The target is an acetyltransferase-like protein from Trypanosoma.

Target sequence: MPFIVRVCKGEDSDVLRDARSLRTLIFVGEQGVPTELEFDSKDGEATHFVVYEIQSESNQTTTTTPPLAVASARVRVVRDCGVYAYPSPVAKVERVCVRKEYRRRGCGNILMQAVEKYIEKTLKLPSVVLHAQVPIKLFYIQRGYTETSEEYLEANIPHICMSKI

Starting minibinder: QKSYFSQYGYESSHGRLLDGLSEKEQRYVLIWFKIYKELMKKAKIKNEKDFKKFYKKLKKEVKEALQ

Co-folded model of the target and the binder:
Amino acid sequence: MPFIVRVCKGEDSDVLRDARSLRTLIFVGEQGVPTELEFDSKDGEATHFVVYEIQSESNQTTTTTPPLAVASARVRVVRDCGVYAYPSPVAKVERVCVRKEYRRRGCGNILMQAVEKYIEKTLKLPSVVLHAQVPIKLFYIQRGYTETSEEYLEANIPHICMSKI
Amino acid sequence: QKSYFSQYGYESSHGRLLDGLSEKEQRYVLIWFKIYKELMKKAKIKNEKDFKKFYKKLKKEVKEALQ
Repeated sequence: MPFIVRVCKGEDSDVLRDARSLRTLIFVGEQGVPTELEFDSKDGEATHFVVYEIQSESNQTTTTTPPLAVASARVRVVRDCGVYAYPSPVAKVERVCVRKEYRRRGCGNILMQAVEKYIEKTLKLPSVVLHAQVPIKLFYIQRGYTETSEEYLEANIPHICMSKI
Repeated sequence: QKSYFSQYGYESSHGRLLDGLSEKEQRYVLIWFKIYKELMKKAKIKNEKDFKKFYKKLKKEVKEALQ
């Protein structure tokens, strides 16, 4: 099944709705993150990315089945990480999640490729920062990220800061 | 501890990404989260010292579970 990526910038859209639904399913439902922590009023300033699986229909089935949202991320341009200020603005990638059944199907790589291309080509920023849950650093290392902090606790889960130039 | 991690908020959490990981690496990720959940039920992390103690135990138990 082919995957496509849709992008929206903080505007009311089906893309933002789908991103928030995925975050509810995965962070709030599966991981137990409190809703008031997950939804922090920063979605309006962010660019949202959602990966969809195109639903295949039989040759006699209508085209009324919508694409399934399977992964999402948001990107913000930030000047600090809450602890110290960056010398110049950087792109921060946040809220990266993949629907459980799709976690071995390349959706995370498709998502991050779109995100990184947008940062480089549209935002024209040289570096990307993120805070990964510690075991998920293995995914980001394969994508060329390096660790930039010691481990610390964020939302009761051990995290590590990472960056890619 | 709440003030410690509250200063950073929950801005960037990234989870559940297994693409391109080997079978061994995928098993590591899943076991890590399983043991994390078990230990967190009992944890009372108030400061960095508490976190370092918790994290040392987490790493030890993950290593033991992986054999």

All structures and binding effects here are computed, not measured, and may be mistaken.

What comes of S to Y at position 6, H to G at position 14 and R to Y at position 16, in the binder's first loop? Predicted affinity rises, making this the template, the best design so far. Y6 gains contact with the target's Y152, L153 and E154. G14 trades histidine's contacts around target Y140 for a backbone hydrogen bond to V96. Y16 gives up a salt bridge to target E30 but no longer puts positive charge beside R103, which may help.

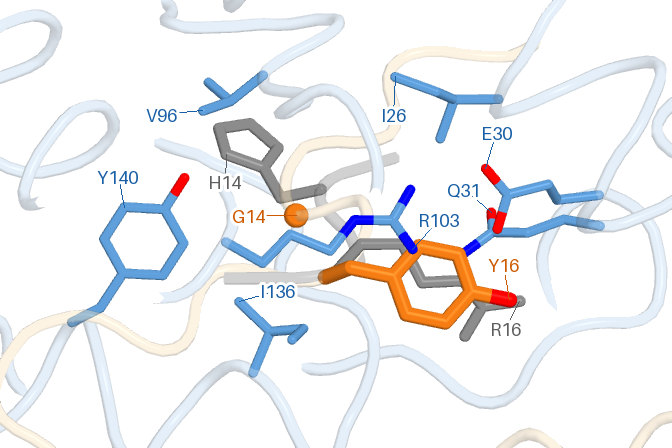
H to G at position 14 and R to Y at position 16, old side chains gray and new orange, with target E30, V96, R103 and Y140 in blue. Throughout, dashed lines are the polar contacts of just the one model drawn; the discussion ignores those that don't recur across predictions.

How do the loop edits Y to A at position 8 and S to E at position 13 fare? The design scores below the template. Neither residue at 8 holds a steady contact. E13 keeps serine's hydrogen bond to target Y140 but brings a charge among V96, L130 and E94, probably an awkward setting for an acid.

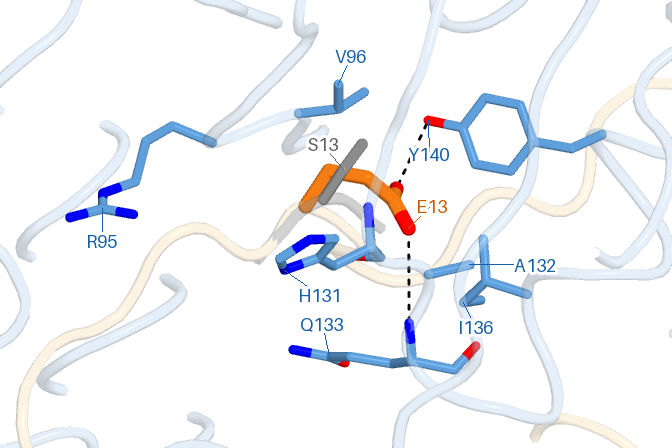
S to E at position 13, with target V96, H131 and Y140.

What about Y to P at position 4 and E to D at position 11, in the same loop? Predicted affinity holds level, so the template stays. Proline loses a backbone hydrogen bond to target L153. The shorter D11 keeps the salt bridge to target K92 but not those to K42 and R76, suggesting that partial pairing suffices.

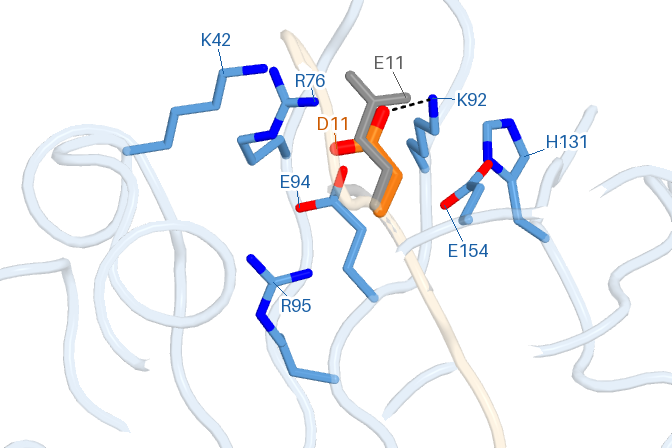
E to D at position 11, with target K42, R76 and K92.

What follows from K to V at position 2, L to V at position 17 and V to A at position 29? Predicted affinity falls. Position 2 has little contact to lose. In the loop, L17 nestles among the target's V96, I136, F139 and Y140, while valine reaches only V98 and F139. In the first helix, A29 merely grazes target P135. Lost hydrophobic contact is a likely cause.

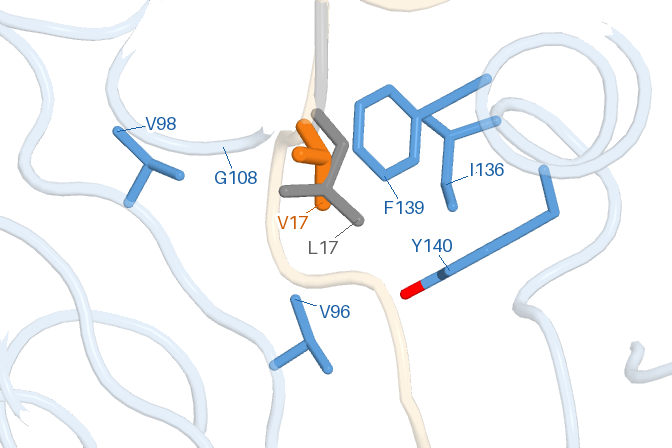
L to V at position 17, with target V96, I136, F139 and Y140.

How does the binder take L to F at position 17 and M to H at position 40? It scores below the template. F17 keeps leucine's partners and adds target V98, and H40, in the first helix, still meets target N156. However, binder G14 and G15 lose backbone hydrogen bonds to target V96 and V98, so the ring may displace the loop.

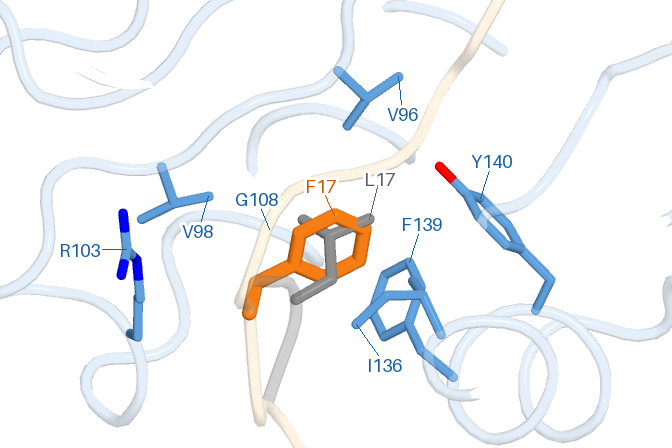
L to F at position 17, with target V96, V98 and F139.

What is the effect of L to A at position 21 and Q to E at position 26, where the loop meets the first helix? Predicted affinity falls sharply. E26 turns a hydrogen bond with target R104 into a salt bridge, but A21 loses target L138, as does binder Y28. The charge pair may not make up for uncovering that hydrophobic patch.

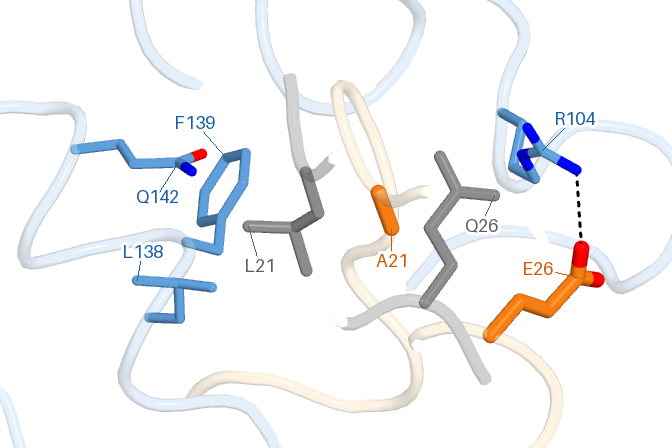
L to A at position 21 and Q to E at position 26, with target R104 and L138.

Where do S to Y at position 13 and Y to K at position 28 leave the design? It lands far below the template, with no reliably modelled placement. S13 sits against target V96 and Y140, where a ring may not fit, and helical Y28 covers target P135 and L138, which lysine may suit less well.

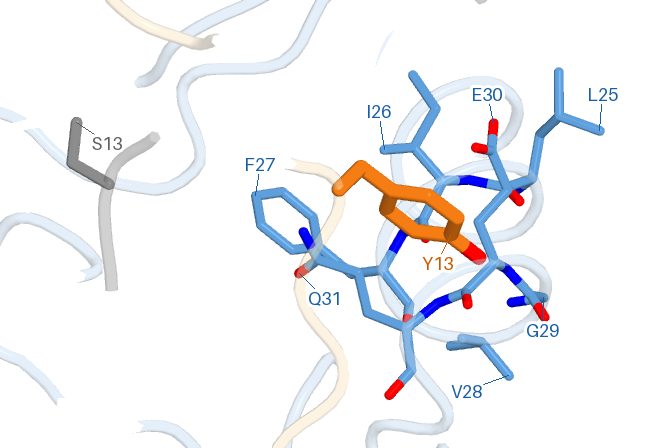
S to Y at position 13, overlaid on the template's pose, with target I26, F27 and E30.

What do Y to M at position 8 and E to R at position 11 do? Predicted affinity falls. Position 8 still has no steady partner. R11 loses glutamate's salt bridges to the target's K42, R76 and K92, and is probably repelled by that positive cluster.

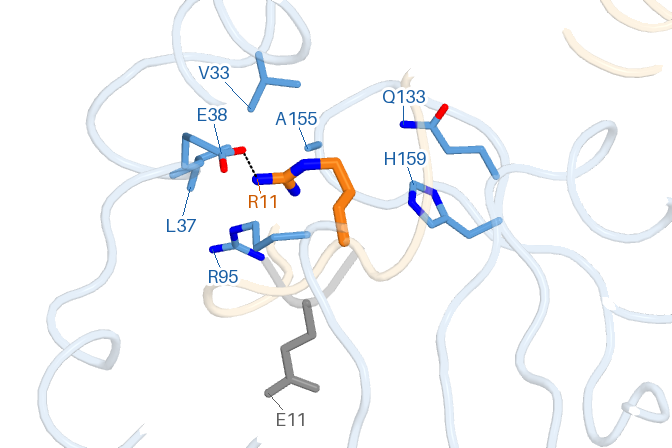
E to R at position 11, with target E38, R95 and Q133.

How about S to D at position 13, L to M at position 18 and F to Y at position 33? The design scores far below the template, and its position on the target is uncertain. In the template, L18 rests along target R103 and R104, and helical F33 against Q133, P135 and I136. Charge at the enclosed position 13 is a plausible problem, though no edit is isolated.

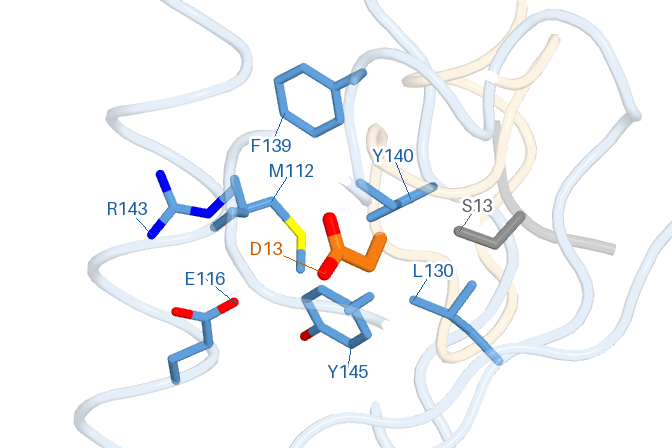
S to D at position 13, overlaid on the template's pose, with target L130, F139 and Y140.

What results from the loop edits Y to K at position 6 and L to T at position 21? Predicted affinity falls. K6 loses tyrosine's contacts with target Y152 and E154 and only brushes L153. The smaller, polar T21 leaves target L138 for F139. Either loss could be responsible.

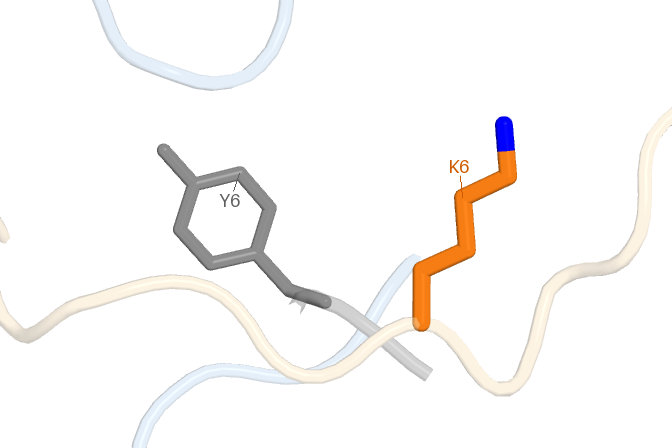
Y to K at position 6, with the old binder overlaid on the new pose and no target residue near enough to draw.

What happens with G to K at position 15, L to V at position 17 and Q to G at position 26? The score drops far below the template's, and no dependable binding arrangement emerges. The edits disturb G15, whose backbone bonds to target V96 and V98, the pocket-filling L17, and Q26, which hydrogen bonds to target R104. Their separate effects are unknown.

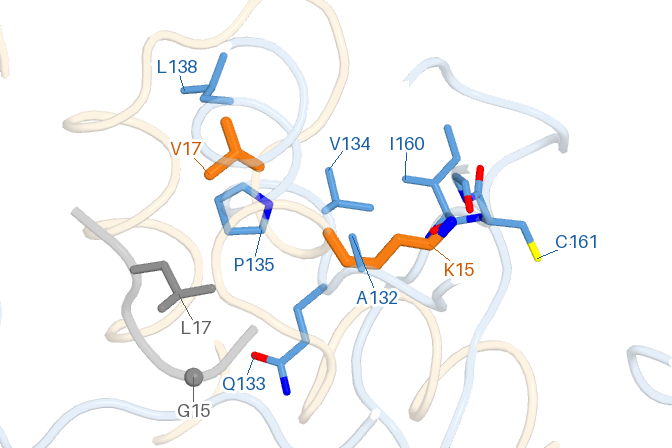
G to K at position 15 and L to V at position 17, overlaid on the template's pose, with target V134, P135 and L138.

How do S to A at position 13 and L to I at position 18 compare? Predicted affinity rises, and this becomes the template. A13 touches target L130 and hydrogen bonds through its backbone to H131 and Y140, while I18 keeps leucine's contacts with target R103 and R104. A small nonpolar residue may suit site 13, even though binder G14 and G15 lose their backbone bonds.

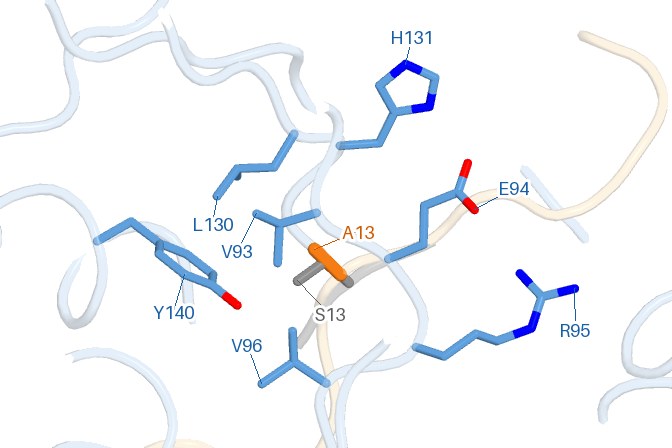
S to A at position 13, with target L130, H131 and Y140.

What of Q to R at position 7, in the loop, and Y to K at position 55, in the second helix? The design scores above the template and replaces it. R7 stays against target Y152 and adds a backbone hydrogen bond to L153. K55 loses tyrosine's hydrogen bond to target E151 and its contact with P158, but sets a positive charge beside E151, which may be favorable.

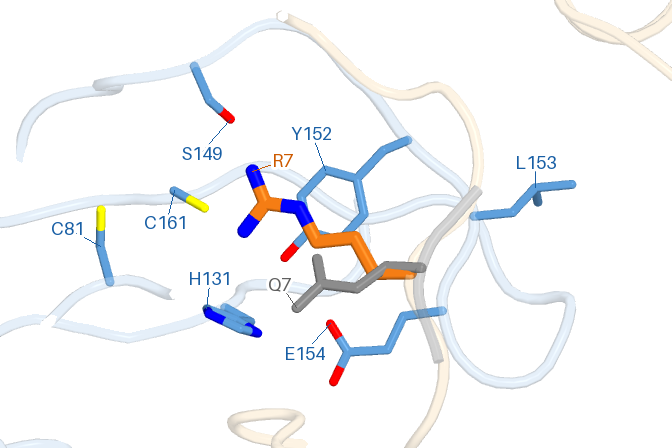
Q to R at position 7, with target Y152, L153 and E154.

What comes of I to Y at position 45, between the helices, and K to E at position 55? Predicted affinity falls steeply. Y45 touches target L153 as isoleucine does, whereas E55 puts a negative charge near target E151. Repulsion there is the likelier explanation.

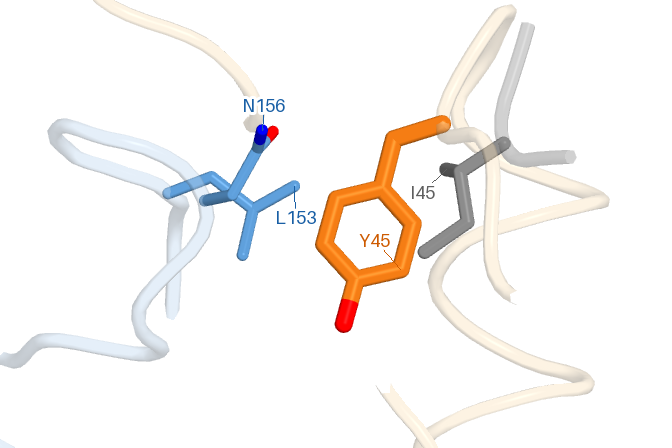
I to Y at position 45, with target L153 and N156.

How does the design respond to Y to W at position 10, A to E at position 13 and Y to S at position 36? It scores far below the template. W10 keeps most of tyrosine's partners and adds target I157 and H159, but E13 again brings an acid near target E94 and L130. In the first helix, S36 loses tyrosine's hold on target N156 and I157. These two edits are the more probable costs.

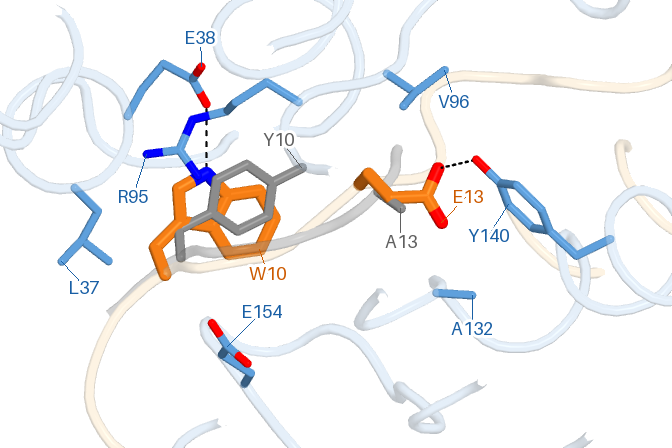
Y to W at position 10 and A to E at position 13, with target L37, E38, R95 and Y140.

What follows from E to I at position 11, F to Y at position 33 and K to F at position 37? There is a large fall in predicted affinity. I11 cannot form salt bridges with target K42, R76 and K92. In the first helix, Y33 adds a hydrogen bond to target Q133, while F37 swaps one to the backbone of target E30 for contact with Q31. Lost charge pairing probably contributes.

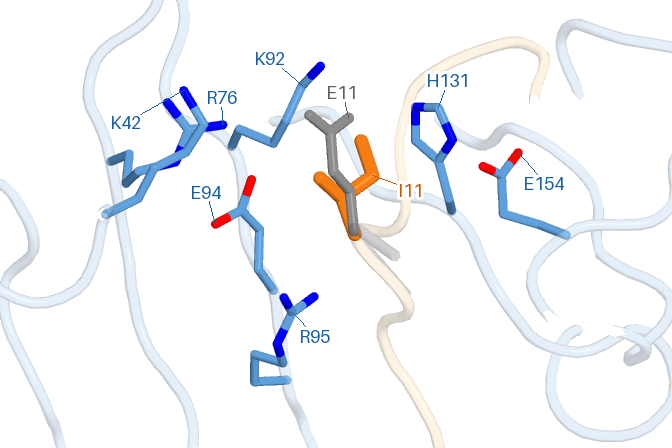
E to I at position 11, with target K42, R76 and K92.

What about E to G at position 11 and L to I at position 21? The design ends up below the template. I21 retains target L138 and Q142, but G11 keeps only a backbone hydrogen bond to target E154, again pointing to the value of an acid here.

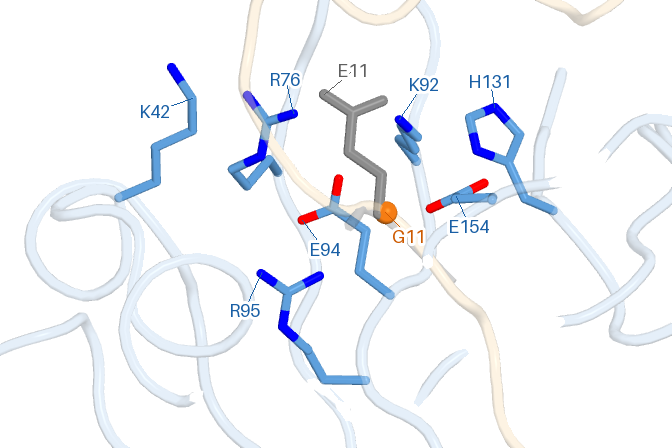
E to G at position 11, with target K42, R76, K92 and E154.

What do E to K at position 25 and V to I at position 29, both in the first helix, do? Predicted affinity is essentially unchanged, and the template stays. Either charge at 25 lies against target L138, and I29 adds target I136 to valine's contact with P135 without evident benefit.

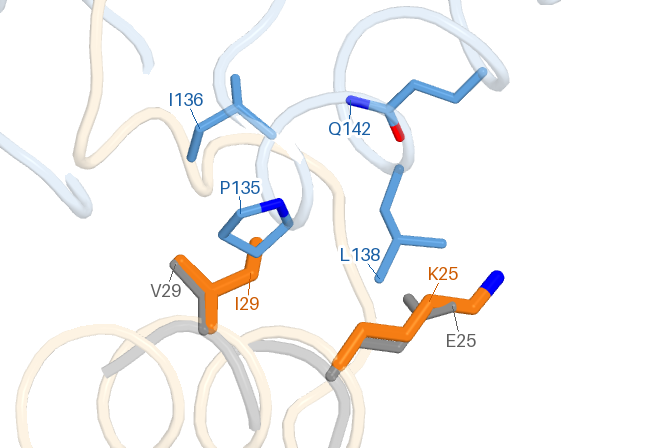
E to K at position 25 and V to I at position 29, with target P135, I136 and L138.

The best design, scoring far above the start, carries Y6, R7, A13, G14, Y16, I18 and K55: QKSYFYRYGYESAGGYLIDGLSEKEQRYVLIWFKIYKELMKKAKIKNEKDFKKFKKKLKKEVKEALQ

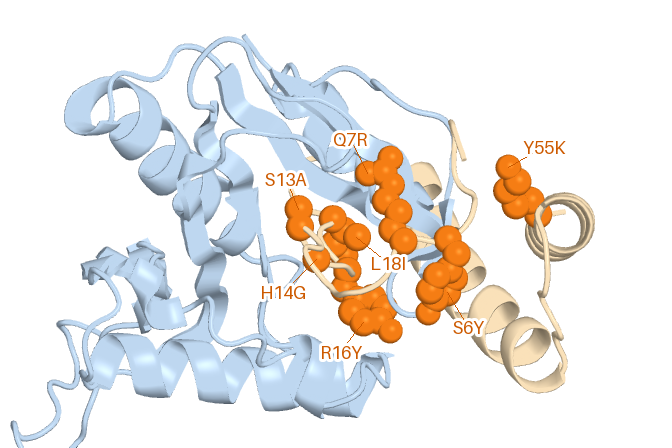
The final complex, target pale blue and binder pale orange, with side chains changed from the start as orange spheres.

What does this target want from a binder? Since the edits come in groups, individual preferences are inferences. The predictions favor a loop with an acid at 11 facing target K42, R76 and K92, a small uncharged residue at 13 near L130 and Y140, and leucine at 17 among V96, I136 and F139. The best design also has binder Y10 against target L37 and R95, Y16 beside R103, and D19 hydrogen bonding to the backbone from G106 to N109.

Beyond that loop segment, the predictions favor hydrophobic side chains at binder positions 21, 28, 29, 32, 33 and 36, covering target P135, L138, P158 and their neighbors, and lysine at 55 near E151. They disfavor bulk or negative charge at 13, losing the acid at 11, an acid at 55, and shrinking the side chains at 17, 21 or 36.